# Substitutions in a minibinder against a DUF4440 domain-containing protein

The target was a DUF4440 domain-containing protein from Bacteroidota.

Target sequence: MKFLHLLLILSSLISACSDSNTTAESAIFAAMQKQETAWNAGDIHTFMETYWHHDSLLFVGGVGPVYGWQNTLDRYLKTYPDTVAMGKLKFNIIQVNRLSSNHYFVLGNWQLTRAIGNASGHFTLLFEKIDNKWLIVADHSS

Starting minibinder: MDFKNMSFEEMEYYFLQQMLRRLRERAKKGGGRRSKDIREDFLYFAQEYHKHVKEYLREKAKQ

Computed backbone of the complex, before any changes:
């Protein structure tokens, strides 16, 4: 019940007497859901809207860091050129950790179901509150 | 840092705990560079993770 309860709390707590942590967690879960939905619709551009649109966006993979929103988009488009390569994405959120009023750290795993072969890995995300939006400012995917 | 006696999963958990502790410490300190400093610490730990994964796989390939 914990996953379903958390999702129901996200939808009901926007106006509740909850503290700022609950509001931030709701926004972070909504951002992750937006990513999953966009990916599964083949829409990498909407997927990218949850990332900080800035040259200082940090994306770290096994070949080293990529800096900037556009460079990160270009890497996704190159790695996943069509919906066969994209497959169907499922996130599993393992931890959501408050660092401060303006920063959250998220640990999870991702799974791609694809006819050409399944893939999976882990991610860590740094979220920052920028202009009252919670955006991914750093992403480490293994 | 010596990971020879750790499983891959234990190594990953160790890096996660160090990263989380450092990012929390950074986030508590004031100053105008807090956001940049947190991202720099994030980058540092991500790069250390990749270095140790490469070394772990190199050592495993010798066996």
């Amino acid at each position: 019940m914990k996953f379903l309860h958390l999702l129901l709390i996200l939808s009901s707590l926007i106006s509740a007497c909850s503290d700022s942590n609950t509001t931030a967690e709701s926004a972070i879960f909504a951002a992750m859901q937006k990513q999953e939905t966009a990916w599964n619709a083949g829409d990498i551009h909407t997927f990218m809207e949850t990332y900080w649109h800035h040259d200082s966006l940090l994306f770290v993979g096994g070949v080293g860091p990529v800096y900037g929103w556009q460079n990160t988009l270009d890497r996704y488009l190159k790695t996943y050129p069509d919906t066969v390569a994209m497959g169907k994405l499922k996130f599993n959120i393992i931890q959501v950790n408050r660092l401060s009023s303006n920063h959250y750290f998220v640990l999870g795993n991702w799974q791609l179901t694809r006819a050409i072969g399944n893939a999976s890995g882990h991610f860590t995300l740094l979220f920052e509150k920028i202009d009252n939006k919670w955006l991914i400012v750093a992403d480490h995917s293994s | 840092m010596d990971f020879k006696n750790m499983s891959f999963e234990e190594m990953e958990y160790y890096f996660l705990q160090q990263m989380l502790r450092r990012l929390r410490e950074r986030a508590k300190k004031g100053g105008g560079r807090r956001s940049k400093d947190i991202r720099e610490d994030f980058l540092y730990f991500a790069q250390e993770y990749h270095k140790h994964v490469k070394e772990y796989l190199r050592e495993k390939a010798k066996q």

Every structure and every effect on binding described here was computed, and none was measured.

## Both helices against the target's strands

The first candidate combined L16K/L23T/F42L. On binder helix 1, L16 had rested against target F105 and L107, and L23 against target L99 and F105. On helix 2, F42 had nestled among target F105, T124, L126, A138, D139 and H140. The modelled interface deteriorated sharply, and the binder could not be placed reliably. Lost nonpolar packing was a likely cause, though no single substitution could be blamed. The starting design remained the baseline.

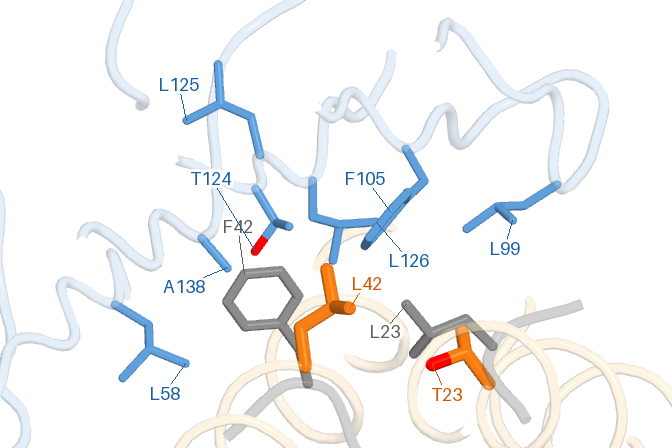
F42L and L23T laid onto the baseline's pose near target L99, F105 and L126, with old side chains in gray, new ones in orange and target residues in blue. Each close-up shows one of several predicted models, with close polar atoms joined by dashes; the text follows the consensus of the predictions, so the two can differ.

L43F/Q47Y altered helix 2, where L43 had contacted target L58 and P65, and Q47 had grazed that same proline. This candidate was predicted to impair binding severely. No dependable arrangement emerged, perhaps because the aromatic rings fitted this patch poorly.

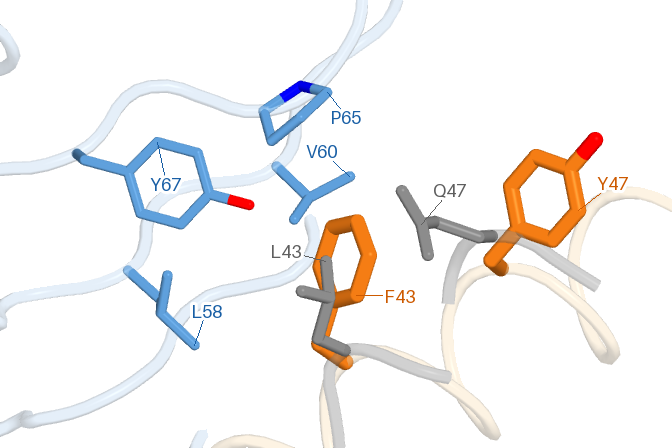
L43F and Q47Y beside target L58, V60, P65 and Y67.

Next came M19Q/A27I on helix 1, where M19 had lain against target F105 and A27 against target L99. The modelled interface improved, and this candidate became the baseline. Both new residues kept those partners, while Q19 also packed against and hydrogen-bonded to target T124. Binder Y13 reached target L107, binder L16 reached target T124, and binder Q17 hydrogen-bonded to target Q95. An amide suits a threonine hydroxyl, and isoleucine offers more nonpolar surface than alanine, so either substitution may have helped.

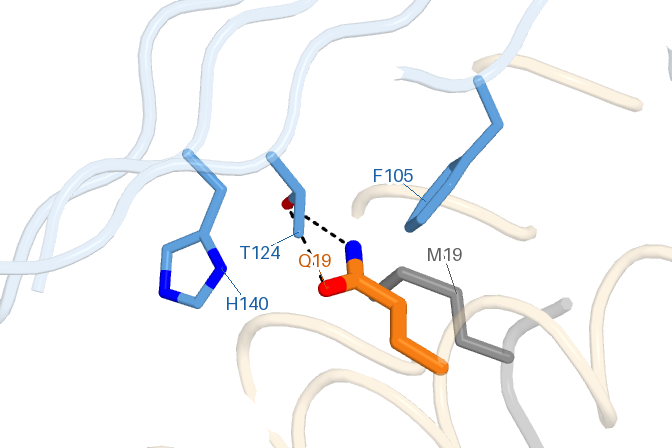
M19Q with target F105, T124 and H140.

## Around target N97 and along helix 2

In L20V/S35T/L43Y, the replaced L20 had touched target N97 and F105, S35 had hydrogen-bonded to target E128, and L43 had covered target L58, V60 and P65. Predicted binding was greatly impaired. V20 kept its partners, T35 added a hydrogen bond to target H103, and Y43 made one to target Y67 while leaving V60. Binder H50, however, lost target G61 and H140. The bulky tyrosine may have displaced helix 2, at a cost that new hydrogen bonds did not repay.

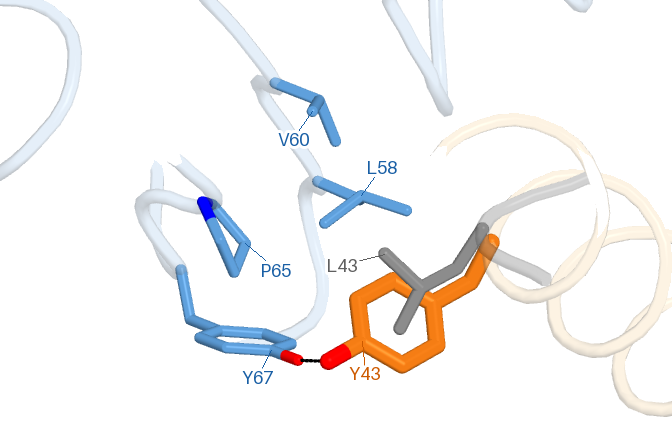
L43Y among target L58, V60, P65 and Y67.

L20F/I38L changed the leucine over target N97 and F105, along with the helix 2 isoleucine on target H103 and L126. The modelled interface was about as good as before, and the baseline stayed. F20 additionally reached target L99, but L38 lost target L126 and binder R24 let go of target N97. Gains and losses may have cancelled.

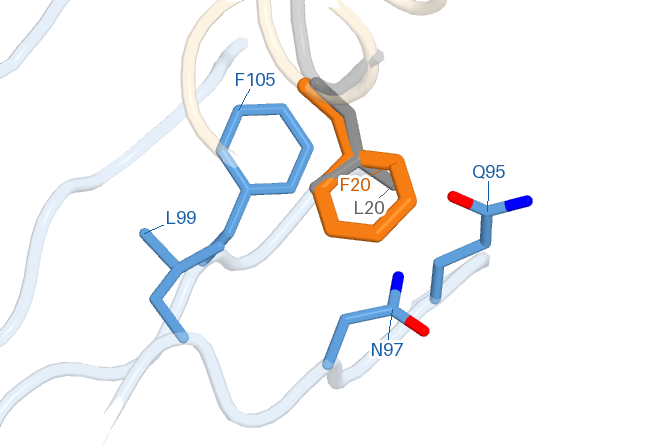
L20F near target N97, L99 and F105.

The next candidate was L20T/R24K/H50T. L20 had touched target N97 and F105, R24 had hydrogen-bonded to target N97, and H50 had lain against target G61 and G62 while hydrogen-bonding to target H140. The modelled interface deteriorated greatly. T20 kept only target N97, K24 moved to target L99, and T50 retained the hydrogen bond without the packing. Binder E12 and Q17 also lost hydrogen bonds, to target S142 and Q95 respectively. Threonine is short and a poor helix former, which may have mattered at either site.

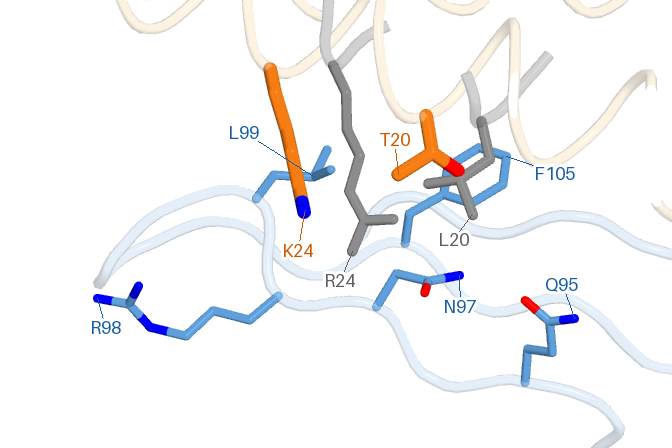
L20T and R24K beside target N97, R98, L99 and F105.

L20A/R39Y shortened the leucine facing target N97 and F105 and replaced a helix 2 arginine that had lain along target W52 and V137, forming a salt bridge with target E128. The pair was predicted to impair binding heavily. A20 touched only target F105. Y39 kept the packing without the salt bridge, and target E128 lost its hydrogen bond from binder S35 and paired with binder R34. A rigid, neutral ring probably suited this partly acidic site less well than arginine.

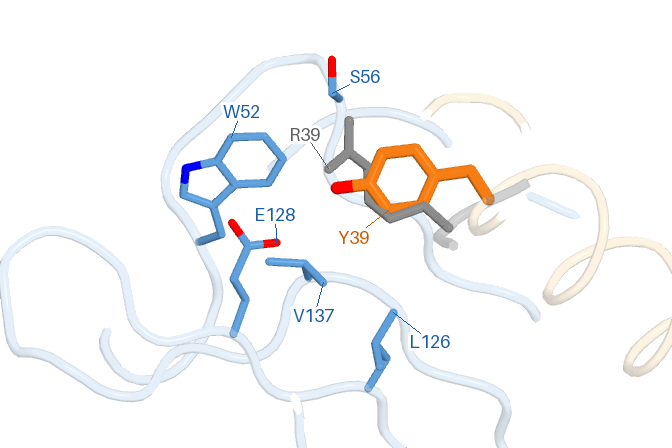
R39Y with target W52, E128 and V137.

## Helix 1 near target H122 and L107, with neighbouring patches

E12Q/R24K changed two polar residues of helix 1: E12 had hydrogen-bonded to target H122 and S142, and R24 to target N97. This candidate was predicted to improve binding and became the baseline. Q12 only brushed the former partners, and K24 settled against target L99. Lysine's methylene groups can cover a leucine, but the contacts did not clearly explain the gain. The result did suggest that the threonines had been the trouble in L20T/R24K/H50T.

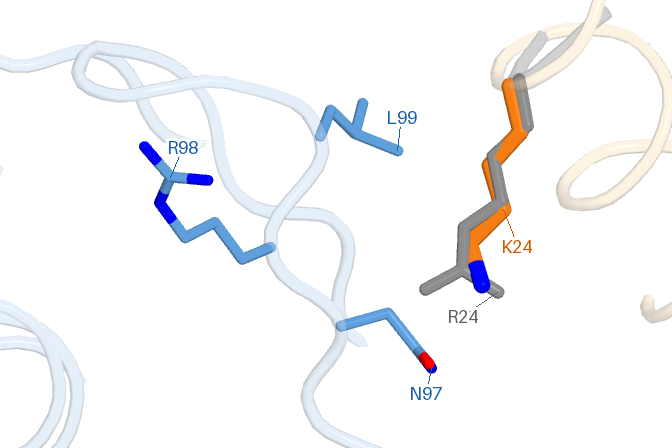
R24K next to target N97, R98 and L99.

Before E9R/Y13F/L43M, binder E9 had no lasting partner, Y13 lay on target L107, and L43 on target L58, V60 and P65. A large deterioration of the modelled interface followed. R9 found no steady contact either, F13 shifted to target I94, and M43 lost target P65. Flexible methionine may have filled the patch less well than leucine, although the missing hydroxyl or the reversed charge could also have contributed.

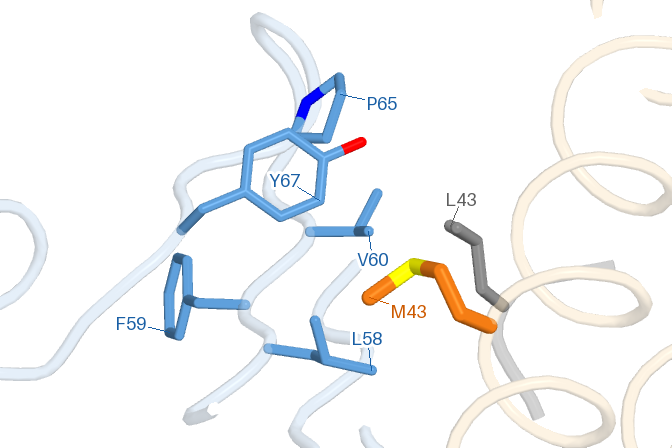
L43M beside target L58, V60 and P65.

Y13F/Y49W exchanged the helix 1 tyrosine on target L107 and the helix 2 tyrosine on target H140 and S142. Predicted binding fell steeply. F13 touched target I94 as well as L107, W49 kept only target H140, and binder Q19 stopped packing against target T124. Tryptophan may have been too large, but Y13F was shared with the preceding candidate and remained a suspect too.

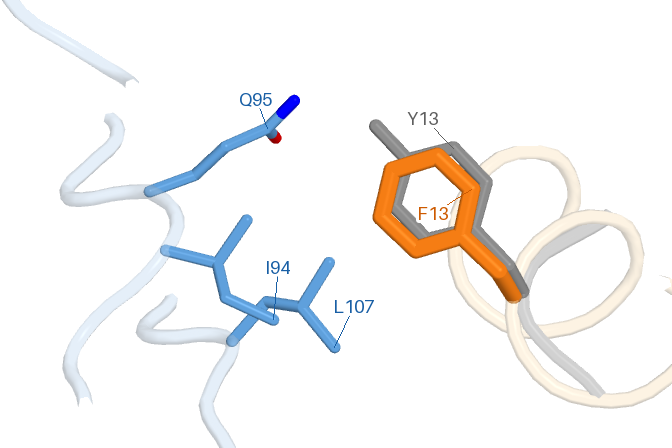
Y13F near target I94, Q95 and L107.

## Helix 2 over target V60, H140 and E128

A46D/H50Y replaced the alanine tucked against target V60 and H140 and the histidine that met target G61, G62 and H140. The modelled interface deteriorated severely, leaving the binder's position uncertain. Burying a carboxylate beside a valine was probably costly, and tyrosine may have crowded the target's glycine loop.

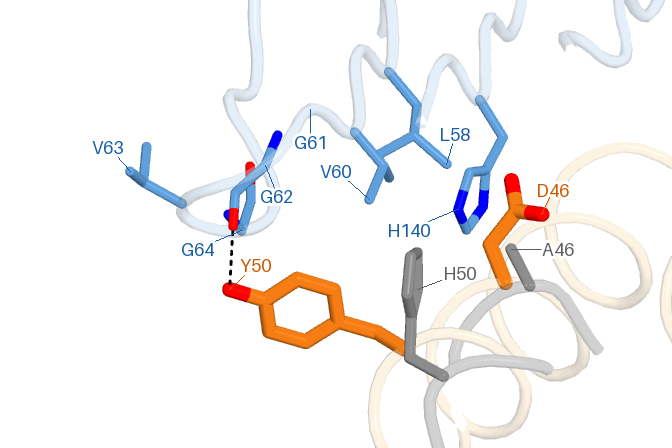
A46D and H50Y with target V60, G61, G62 and H140.

E9D/R39E shortened a residue with no stable contact and reversed the charge of the arginine on target W52, V137 and E128. It was predicted to impair binding greatly, and no reliable complex resulted. Repulsion between binder E39 and target E128 was the likeliest explanation.

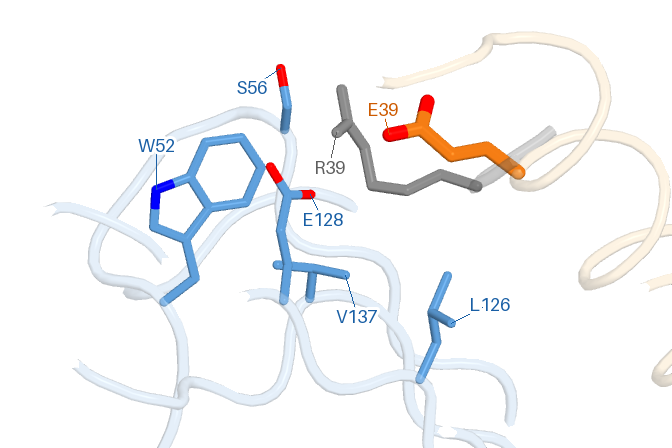
R39E near target W52, E128 and V137.

L20G/A46V/H50Q involved both helices. L20 had contacted target N97 and F105, A46 target V60 and H140, and H50 target G61, G62 and H140. The modelled interface improved, and all three substitutions entered the baseline. V46 kept the alanine's partners, whereas G20 and Q50 made only glancing contact. Binder K24 gained a hydrogen bond to the backbone of target R98, the bond between binder Q17 and target Q95 became a backbone one, and binder Q19 lost target T124. Valine plausibly filled its nonpolar site better, and glycine may have let helix 1 settle differently, but neither effect was isolated. The tolerance of glycine also argued against side-chain loss at binder position 20 as the cause of earlier setbacks.

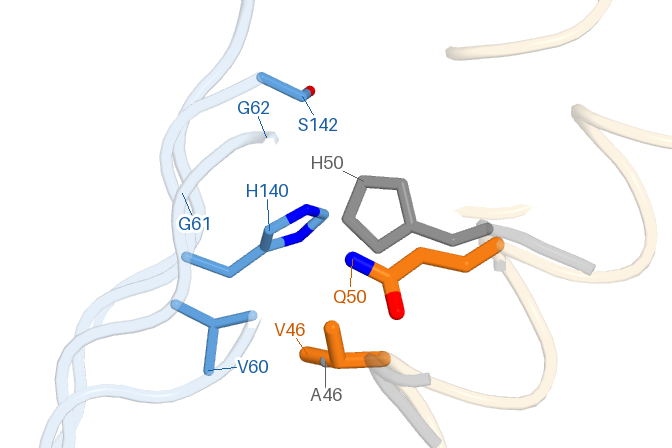
A46V and H50Q beside target V60, G61 and H140.

## The nonpolar surface of target L99, F105 and L107

L16G/G32I removed the side chain then resting on target L107 and H122 and enlarged a binder loop residue that had no regular partner. It was predicted to impair binding. G16 merely skimmed target F105, L107 and T124, I32 found no steady contact, and the backbone hydrogen bonds with target Q95 and R98 disappeared. The loss of leucine's packing was the probable cause.

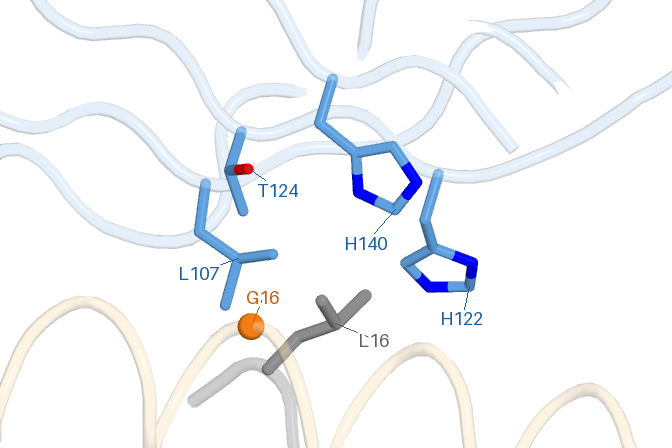
L16G with target L107, H122 and T124.

L16G/L23T paired the same removal with a substitution of the leucine on target L99 and F105. Here the modelled interface deteriorated drastically, and the binder had no well-defined position. The larger loss suggested that a small, polar threonine could not stand in for L23 on that nonpolar surface.

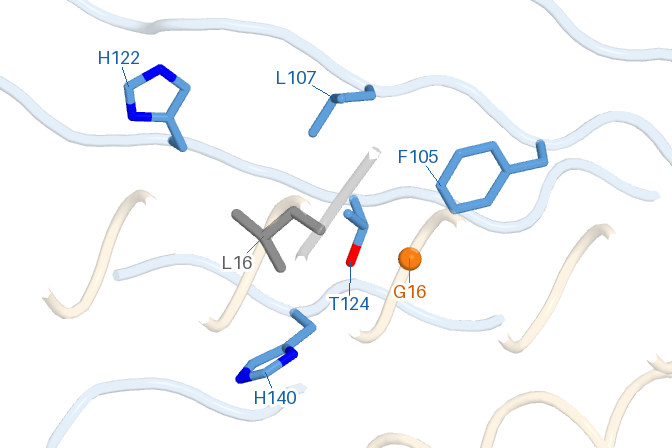
L16G among target F105, L107, H122 and T124.

L16G/R22K again took the leucine off target L107 and H122, this time alongside a conservative change at a helix 1 position without lasting contacts. The modelled interface deteriorated. G16 scarcely reached the target and K22 stayed unengaged, although binder Q19 regained target T124. Similar outcomes with different noncontacting companions pointed to L16G itself, through lost packing or a more flexible helix.

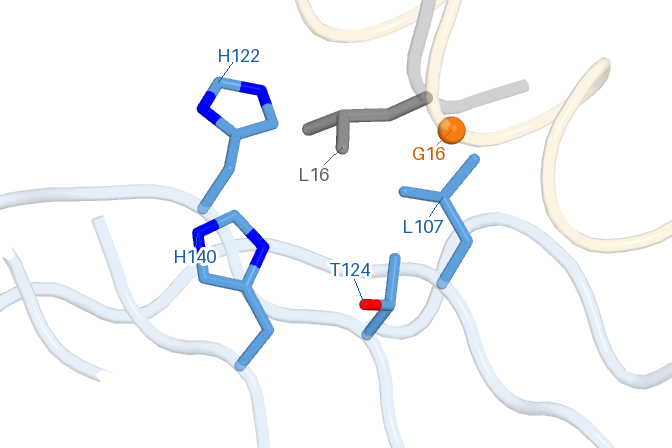
L16G near target L107, H122, T124 and H140.

R39V/F42W replaced the arginine on target W52 and V137 and the phenylalanine enclosed by target F105, T124 to L126 and A138 to H140. Binding was predicted to be severely impaired, with no trustworthy placement. Tryptophan may have overfilled the site, while valine lacked arginine's reach and charge.

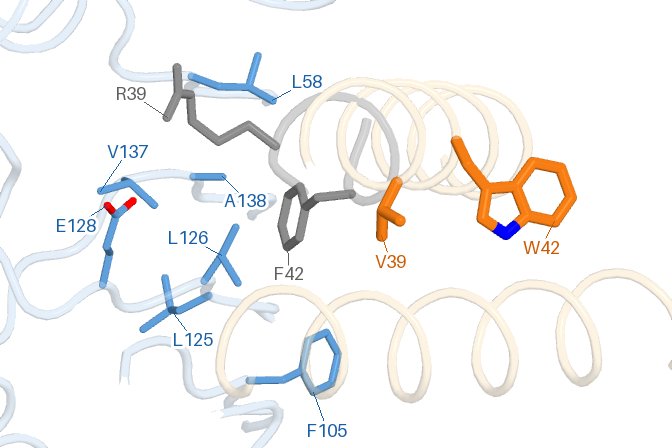
R39V and F42W laid onto the baseline's pose near target F105, L126, E128, V137 and A138.

In E9S/L23T/E59L, the replaced E9 had by then been touching target H122, L23 had lain on target L99 and F105, and E59 on helix 2 had no steady partner. The modelled interface deteriorated sharply. As with every candidate carrying L23T, the binder could not be positioned reliably, which implicated that substitution although it was never tried alone.

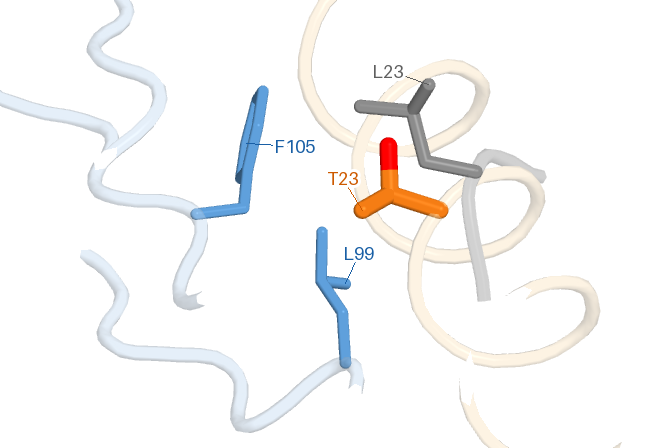
L23T laid onto the baseline's pose beside target L99 and F105.

## The whole interface

The best design came from the L20G/A46V/H50Q candidate and carried E12Q/M19Q/L20G/R24K/A27I/A46V/H50Q in all. Its interface was predicted with confidence and was greatly improved over the starting one.

Final sequence: MDFKNMSFEEMQYYFLQQQGRRLKERIKKGGGRRSKDIREDFLYFVQEYQKHVKEYLREKAKQ

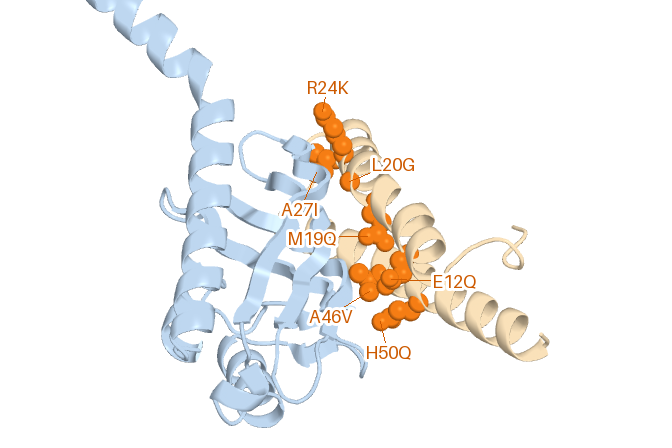
The final complex, with the target in pale blue, the binder in pale orange and side chains that differ from the start as orange spheres.

The predictions favored two helices laying well-fitted nonpolar side chains across the target's strands. On helix 1, these were L16 on target L107 and H122, and L23 on target L99 and F105. On helix 2, they were F42 between target F105, L126 and H140, L43 on target L58, and a compact residue such as V46 on target V60 and H140. Arginine was preferred at binder position 39, along target W52 and V137, even though its salt bridge was absent from the final model.

Around this core, the predictions favored binder K24 and I27 over target L99, and accepted glutamine at binder positions 12, 19 and 50 and glycine at 20. These arrived in groups, so their individual worth stayed uncertain.

The predictions disfavored stripping binder L16 or making L23 polar. On evidence from combined substitutions, they also argued against resizing binder F42, replacing R39, L43 or the tyrosines at 13 and 49, and placing an acid at 39 or 46. Extra hydrogen bonds were no guarantee of better predicted binding when the nonpolar fit was disturbed.